Reshaping a nanobody against the regulator PdtaR

The starting design is a nanobody that rests its three CDR loops and part of its framework against PdtaR, a putative transcriptional regulatory protein from Rhodobacterales. Every structure and outcome here is computed, and none has been measured at the bench.

The target sequence is: MVSAQGDSRADDTRNTSRPTRVLVVEDEALIGMDLVMTLESWGYVADGPHKNCDQAISALTSFEPDIGILDVNLGRDKTSRPIATEMSRLEIPYLFLTGYSASQTAEDDVLRHAPLLGKPVNHMELRRALLDLVPDRSD

The starting nanobody, numbered sequentially along its chain, is: QVQLQESGGGLVQAGGSLRLSCAASGSRFKGYNTTWYRQAPGKQREWVATMDMLGSLYYASSVEGRFTLSRDNAKNTVYLQMNSLKPEDTAVYYCNLIRLARDYWGQGTQVTVSS

This is the structural model for those sequences.
């Protein structure tokens, strides 16, 4: 959503930066929908929840996210490692959500590439983390 | 270029303490996960502890309760306080900064714990 008007508009770039686009990967539908609604209430454009890595990887092309929120555990012994690996390769920042002990989660070398937040998700911590992950938007 | 310098290693008796330092130049620790690894001769590299870019701290079970991470932003330095050291803690300790695909390592500092 483009917002804020200032001076007269000689070109369209005034409105000008687009909202940050957030990919949400979460296999539990109610948790995922709550995250999406929360992100939208903060002014983000959210895509998801994506319940598995195949859907999430497809969204890298179709949605072109700026940042990701990835649940570590996607059910049935599946994790978000494949989407995390691809996002790292594309230099798209992300954070992990985990219901497990954060120390147990940090033992995985791939999961040490990004911050971990515990579930249930604290909305103020999440909002702060998103601001810190986008380098041009920290504080 | 990001460069990392570890220091603070040495010889210590079991039960003793050491504080390792990792000083960064060319980048700040903000925006990176900072991780300590260790490697004993003939063994694979082992994860020890991580401070993520948000400041949260995680420890391997073998060191939890004995090792503590901290950061001094003014000195652009991360510390690993190692208490109640055991001979099994003997290793070269490496500092690592990582963000996405960007991965930087120091040259390591030797810790030797005698029985």
């Amino acid at each position: 959503m483009v917002s804020a008007q200032g001076d007269s508009r000689a070109d369209d770039t005034r409105n000008t930066s687009r909202p940050t686009r957030v990919l949400v990967v979460e296999d539990e539908a109610l948790i995922g929908m709550d995250l999406v609604m929360t992100l939208e209430s903060w002014g983000y454009v959210a895509d998801g929840p994506h319940k598995n890595c195949d859907q999430a990887i497809s969204a890298l092309t179709s949605f072109e996210p700026d940042i990701g929120i990835l649940d570590v555990n996607l059910g049935r012994d599946k994790t978000s490692r494949p989407i995390a690996t691809e996002m790292s390769r594309l230099e798209i920042p992300y954070l992990f959500l985990t219901g497990y002990s954060a120390s147990q989660t940090a033992e995985d070398d791939v999961l040490r590439h990004a911050p971990l937040l515990g579930k249930p998700v604290n909305h103020m911590e999440l909002r702060r983390a998103l601001l810190d992950l986008v380098p041009d938007r920290s504080d | 270029q990001v460069q990392l310098q570890e220091s603070g290693g040495g010889l210590v008796q079991a039960g003793g303490s050491l504080r390792l330092s990792c000083a960064a130049s060319g980048s700040r620790f903000k925006g990176y996960n900072t991780t300590w690894y260790r490697q004993a001769p003939g063994k694979q590299r082992e994860w020890v502890a991580t401070m993520d870019m948000l400041g949260s701290l995680y420890y391997a079970s073998s060191v939890e309760g004995r090792f503590t991470l901290s950061r001094d932003n003014a000195k652009n330095t991360v510390y690993l306080q190692m208490n109640s050291l055991k001979p099994e803690d003997t290793a070269v300790y490496y500092c690592n900064l990582i963000r996405l695909a960007r991965d930087y390592w120091g040259q390591g500092t030797q810790v030797t714990v005698s029985s």

At the center, the binder's N33 hydrogen bonds to the backbone of target R112 and A114, while its framework residues Y37 and W47 meet R112. CDR2 spreads across target P115, L116 and the neighboring helices, and CDR3 reaches from H113 toward S88 and Y94. Each new design is compared with the parent, the best design so far, and contacts named for a binder position are always with target residues.

What happens with D to N at position 52, R to E at 99 and L to E at 100? D52 rests on P115, R99 hydrogen bonds to the backbone of L133, and L100 lies against S88 and the stretch from E91 to Y94. Computed binding drops sharply, and no reliable pose emerges. Placing a carboxylate on a partly nonpolar patch beside target E91 may be costly, though the substitutions cannot be separated.

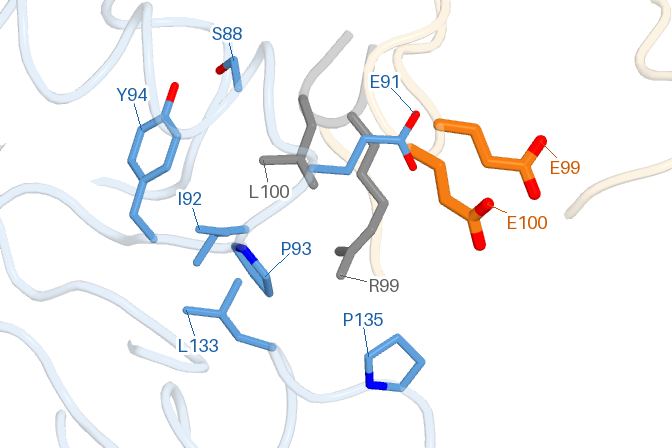
L to E at 100 and R to E at 99, overlaid on the parent's pose near target E91, Y94 and L133, with old side chains gray, new ones orange and target residues blue. Each close-up shows one of several predicted models, with close polar atoms joined by dashes; a bond that most other predictions lack is treated as absent in the text.

How about N to A at position 33, L to K at 54, Y to F at 58 and R to K at 99? N33 and R99 bond to target backbone, L54 touches P115, A129 and D132, and Y58 covers A102, S103, A106 and L116, bonding to the last one's backbone. Predicted affinity is far lower, with no settled placement. Alanine cannot make the hydrogen bonds of N33, one plausible cause among several.

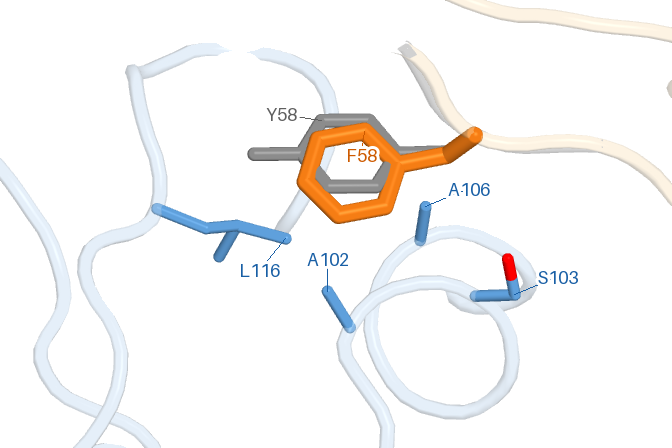
Y to F at 58, overlaid on the parent's pose beside target A102, S103, A106 and L116.

What does L to Y at position 54 do alone? The leucine sits against P115, A129 and D132. Computed binding goes down steeply, and the complex becomes uncertain. Perhaps the ring is hard to seat with this parent's CDR2 around it, but there are no dependable contacts to check.

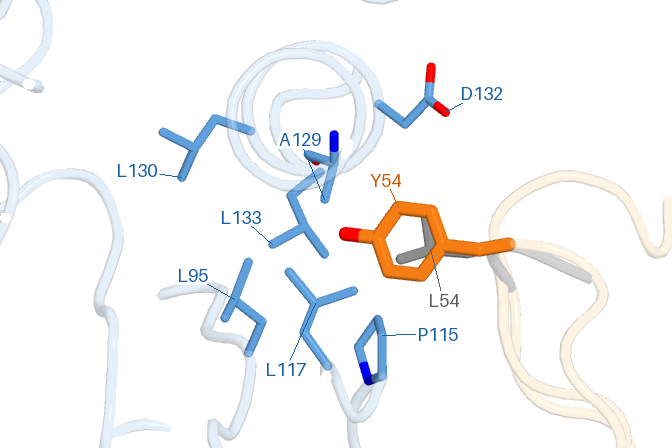
L to Y at 54, overlaid on the parent's pose near target P115, L117, A129 and D132.

Now, what of L to W at position 54, Y to Q at 58 and Y to F at 59? L54 lies by P115, Y58 spans A102 to L116, and the backbone of Y59 hydrogen bonds to S103. Predicted affinity ends up much lower, without a trustworthy pose. Phenylalanine could keep a backbone bond, so suspicion falls more on the other two substitutions.

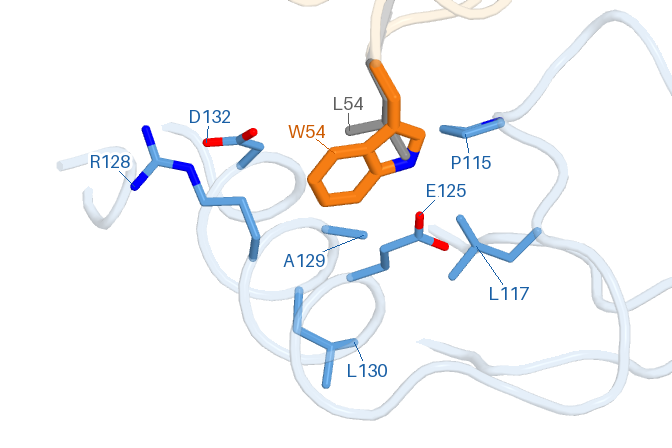
L to W at 54, overlaid on the parent's pose near target P115, L117, R128 and A129.

What follows from D to Y at position 52, Y to L at 58 and I to V at 98? The old residues touch P115, the patch around A106, and H113, respectively. A large fall in computed binding follows. The nanobody cannot be placed with confidence, leaving the cause unclear.

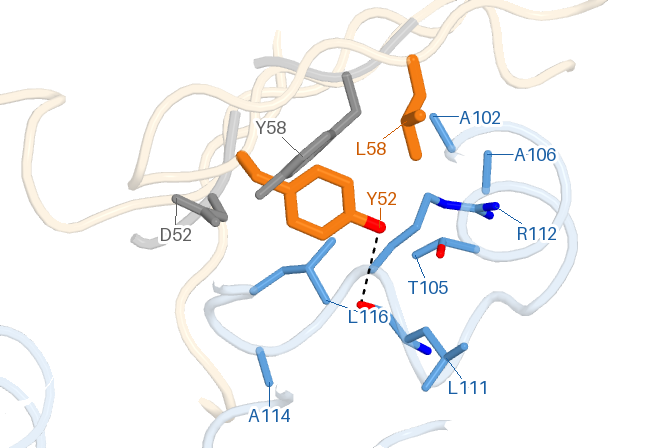
Y to L at 58 and D to Y at 52, with target A102, A106, R112 and L116.

What is the effect of N to L at position 33 on its own? The asparagine hydrogen bonds to the backbone of R112 and A114. Predicted affinity is far lower, and no clear pose remains. Leucine is similar in size but has no amide, so it probably leaves those backbone groups covered and without partners.

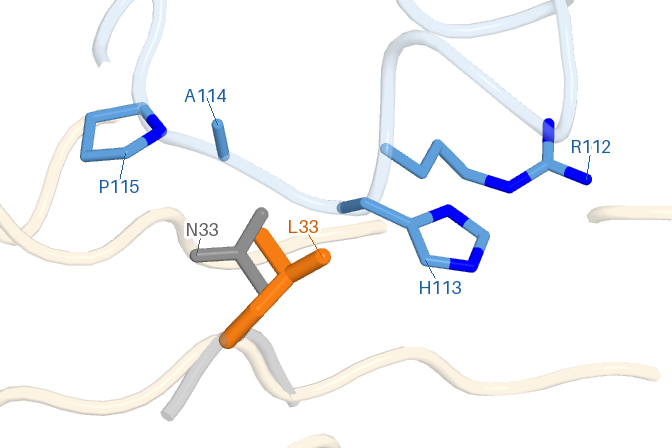
N to L at 33, overlaid on the parent's pose beside target R112 to P115.

How does a design fare with D to N at position 52, L to I at 54, Y to H at 58 and R to K at 102? D52 and L54 share P115, Y58 reaches L116, and R102 forms a salt bridge with E91. Computed binding falls a long way. Each substitution is fairly conservative, and with no credible complex to inspect, the loss goes unexplained.

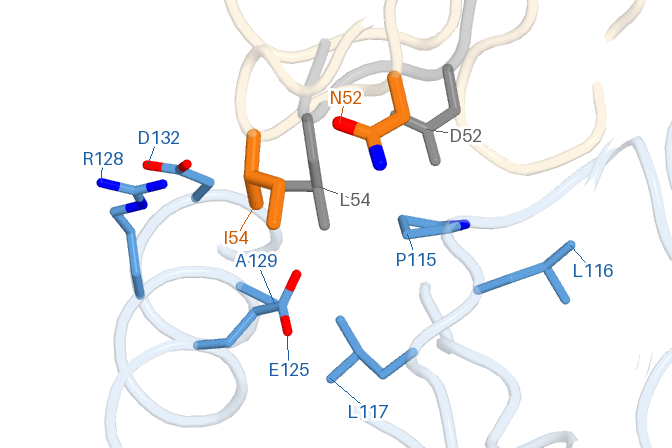
L to I at 54 and D to N at 52, with target P115, L116, L117 and A129.

And N to W at position 33, L to I at 54 and I to N at 98? N33 holds the target backbone, L54 meets P115, A129 and D132, and I98 leans on H113. The result is a much lower predicted affinity and an unresolved pose. A bulky indole is unlikely to reproduce the bonds of N33, although the other substitutions may contribute.

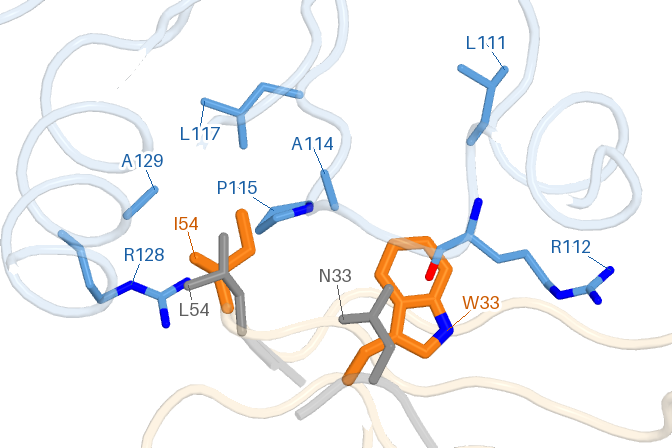
N to W at 33 and L to I at 54, with target R112, A114, P115 and L117.

What comes of T to Y at position 50, M to R at 53 and Y to W at 59? T50 only grazes R112, M53 lies on P115 and L133, and Y59 bonds to S103 through its backbone. Computed binding goes down heavily, with no reliable docking. Charge on the nonpolar P115 patch or crowding at position 50 could be responsible.

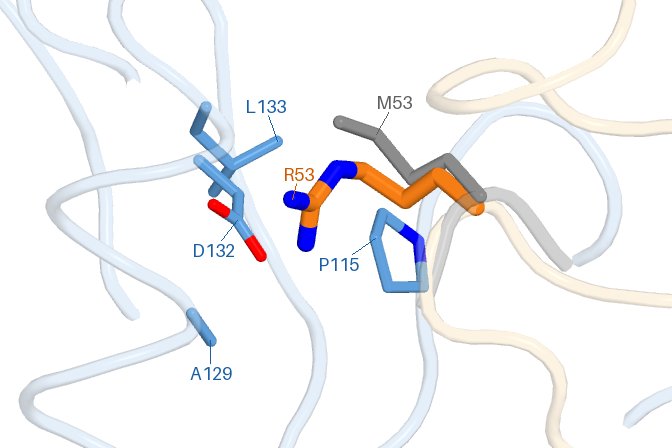
M to R at 53, overlaid on the parent's pose near target P115, A129, D132 and L133.

What about D to F at position 52, S to I at 56, I to A at 98 and Y to I at 104? D52 touches P115 and I98 touches H113, while S56 and Y104 have no steady contact. Computed binding goes up, and this design becomes the parent.

F52 now lies against A106, R112 and L116, and I56 covers L116 and L117. A98 still meets H113, and I104 stays off the target. The binder's L54 also reaches L117 and its N96 bonds to R112, while Y58 loses its bond to L116. Burying the two target leucines under nonpolar side chains is a likely source of the gain, though no substitution is tested alone.

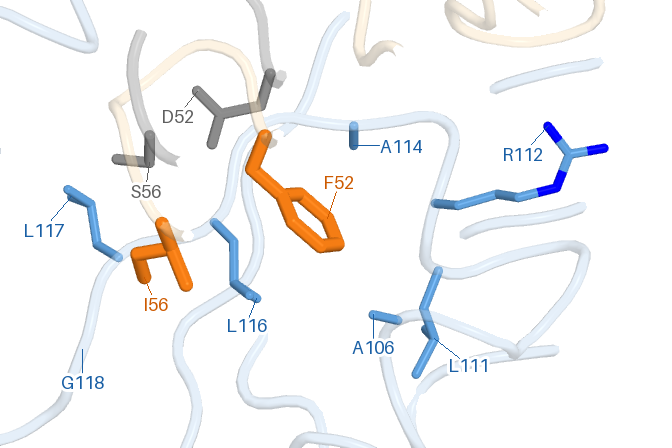
D to F at 52 and S to I at 56, with target A106, R112, L116 and L117.

How does this parent respond to R to K at position 28, N to D at 33 and L to M at 100? R28 has no regular partner, N33 bonds to R112 and A114, and L100 touches S88, E91, P93 and Y94, with backbone bonds to S88 and H113. Predicted affinity is much lower, and the pose is in doubt. Aspartate has the shape of asparagine but cannot donate hydrogen bonds to backbone carbonyls, which may matter most.

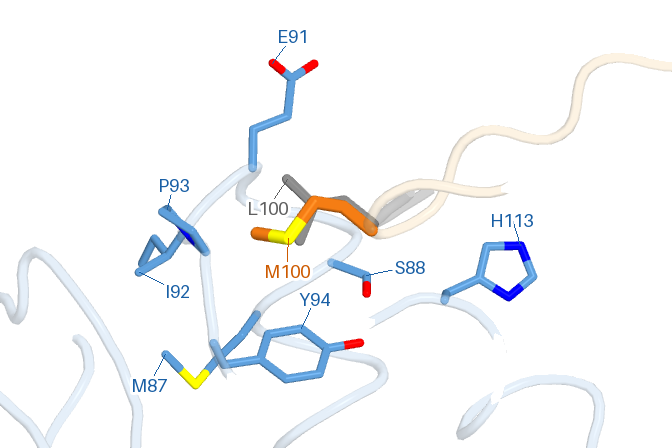
L to M at 100, overlaid on the parent's pose near target S88, E91, P93 and Y94.

What do K to R at position 30, T to S at 50 and N to Q at 96 bring? K30 forms a salt bridge with D132, T50 brushes A106, and N96 hydrogen bonds to R112. Computed binding goes down sharply. R30 keeps the bridge, but S50 merely skims R112 and Q96 only brushes H113. F52 also loses A106, and L100 loses S88 and E91, suggesting a loosening across the interface.

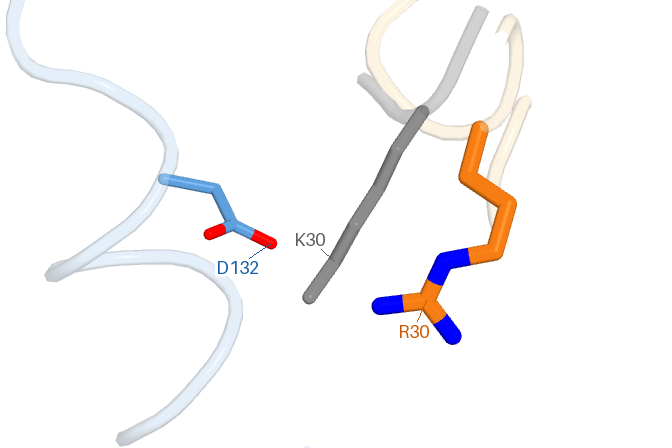
K to R at 30 beside target D132, with the parent overlaid on the new pose.

What changes with T to M at position 50, R to Q at 102 and D to H at 103? T50 and R102 make only glancing contacts, whereas D103 forms a salt bridge with R112 and a hydrogen bond with H113. Predicted affinity comes out far lower, with no convincing pose. Losing the charge pair could hurt in this parent, as could a longer side chain at 50.

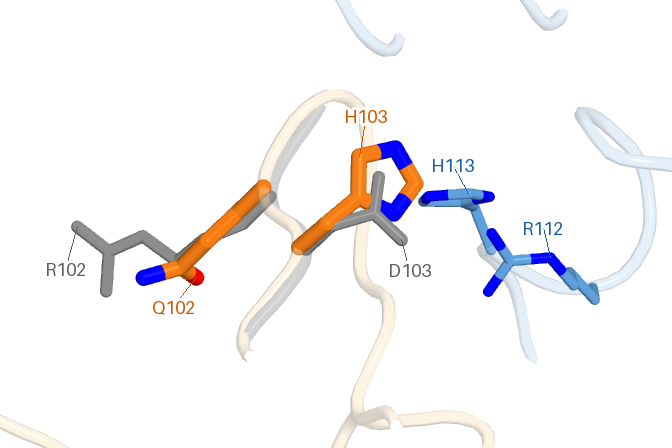
D to H at 103 and R to Q at 102, overlaid on the parent's pose near target R112 and H113.

What does Y to A at position 58 do by itself? The tyrosine covers A102, S103, A106 and L116. Predicted affinity is higher, and the alanine is carried forward.

A58 touches only A102 and S103, but the binder's Y37 and W47 gain contact with R112, and the backbone of Y59 bonds to S103. Some contacts fade, including the bond from N96 to R112. With F52 and I56 already covering L116, the ring may have been surplus, and removing it seems to let the framework settle against the target.

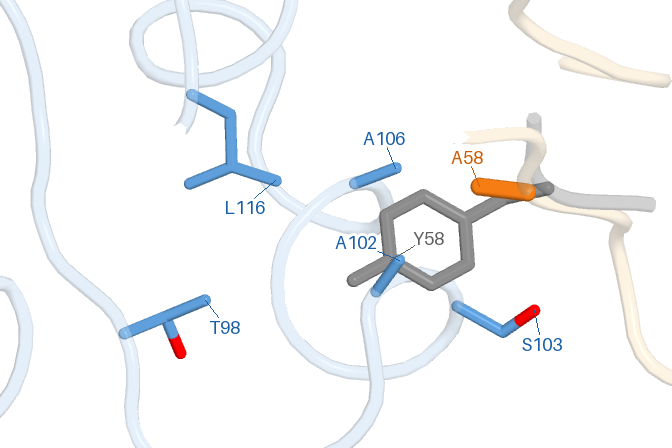
Y to A at 58, with target A102, S103, A106 and L116.

What happens with L to Y at position 54, A to N at 101 and I to Y at 104? L54 now touches L117, and the other two have no lasting contact. Up goes computed binding, making this the new parent.

Y54 lies across P115, L117 and A129 and hydrogen bonds to D132, a good match for a nonpolar patch with an acidic rim. N101 rests on S88 and bonds to its backbone, L100 gains P115, and the restored Y104 stays clear. The same tyrosine at 54 lowers predicted affinity sharply in the starting design, so its value appears to depend on the other substitutions. It and N101 may share the credit here.

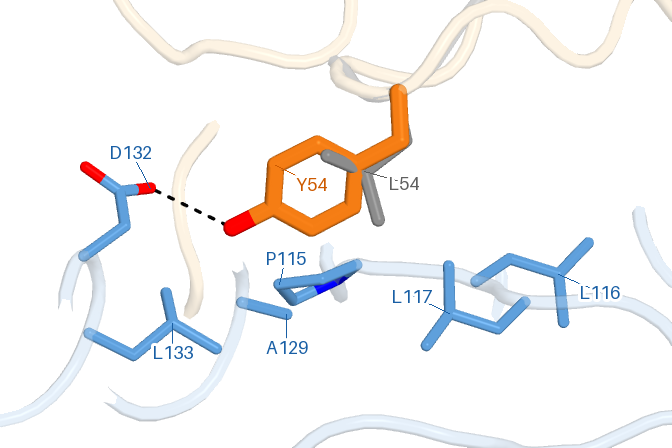
L to Y at 54, with target P115, L117, A129 and D132.

How does N to R at position 33 play out? The asparagine still bonds to the backbone of R112 and A114. Computed binding plunges, and no firm pose is found. Arginine can donate hydrogen bonds, but it is probably too long for this spot, and it brings positive charge near target R112.

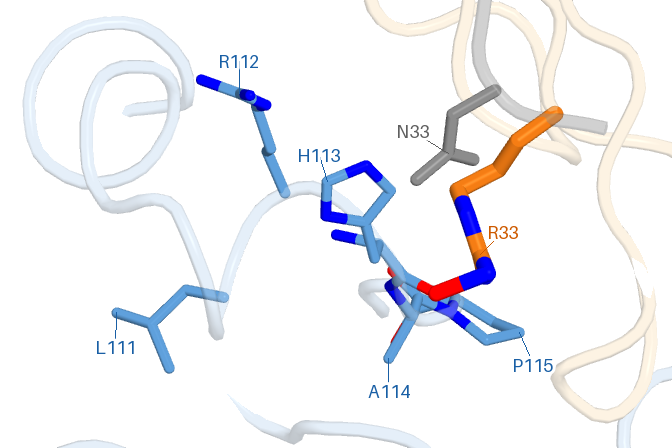
N to R at 33, with target L111 to P115.

What about A to I at position 58, L to V at 100 and N to L at 101? A58 meets A102 and S103, L100 spans P93, Y94, A114 and P115, and N101 bonds to S88. Predicted affinity is lower by a wide margin. I58 adds A106, but the binder's W47 and Y59 lose S103, as though pushed away. V100 keeps its backbone bond to H113 yet misses P93 and P115, L101 trades the S88 bond for contact with E91, and R99 loses a bond to the backbone of D132. Any of these losses could contribute.

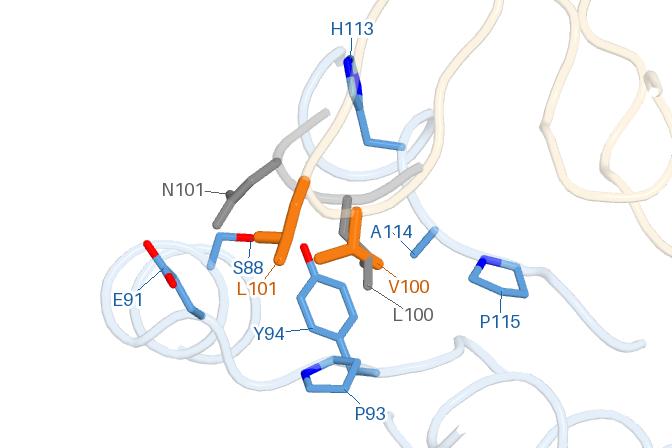
L to V at 100 and N to L at 101, with target S88, E91, P93, Y94 and P115.

What results from Y to Q at position 59, N to Q at 101 and D to T at 103? Y59 bonds to S103 through its backbone, N101 bonds to S88, and D103 by now only grazes H113. Computed binding is essentially unchanged, and the parent stays. Both glutamines keep the hydrogen bonds and T103 is equally peripheral, which likely explains the tolerance.

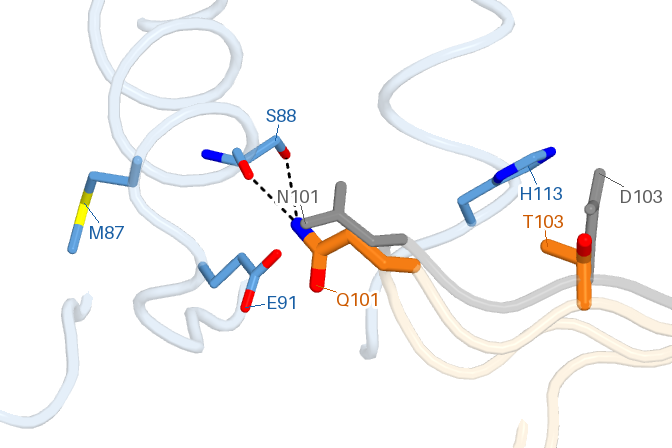
N to Q at 101 and D to T at 103, with target S88, E91 and H113.

The best design overall carries F52, Y54, I56, A58, A98 and N101. Its predicted affinity is far higher than that of the start, and its interface is modelled with confidence.

Its sequence is: QVQLQESGGGLVQAGGSLRLSCAASGSRFKGYNTTWYRQAPGKQREWVATMFMYGILAYASSVEGRFTLSRDNAKNTVYLQMNSLKPEDTAVYYCNLARLNRDYWGQGTQVTVSS

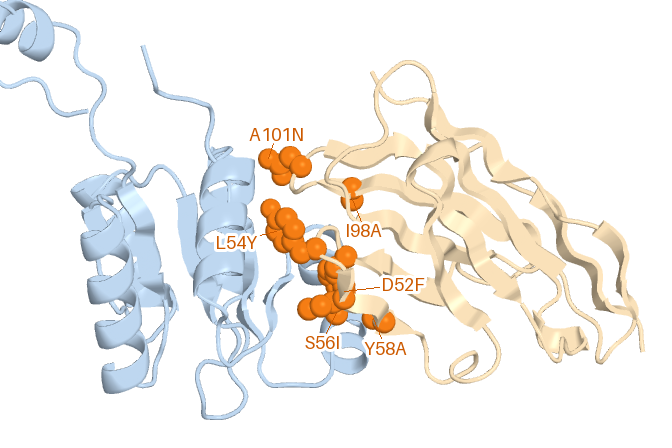
The final complex, with the target pale blue, the binder pale orange and side chains that differ from the start as orange spheres.

The predictions favor a binder that holds the target backbone at R112 and A114 with asparagine at position 33, while Y37 and W47 flank target R112. They favor nonpolar cover for target P115, L116 and L117 from M53, F52 and I56, along with Y54 to reach target D132 in that setting. Position 58 does best small once those neighbors are in place. In CDR3, A98 suffices against target H113, R99 pairs with target D132, leucine at 100 spans the patch from target P93 to P115, and an amide at 101 bonds to target S88. The side chains at 59 and 103 look more forgiving in the final design.

The clearest thing to avoid is replacing N33, since every design that does so has much lower predicted affinity. Bulk at 58, a shorter or charged residue at 100 and changes at 50 also look unfavorable, though that evidence comes mostly from combined substitutions.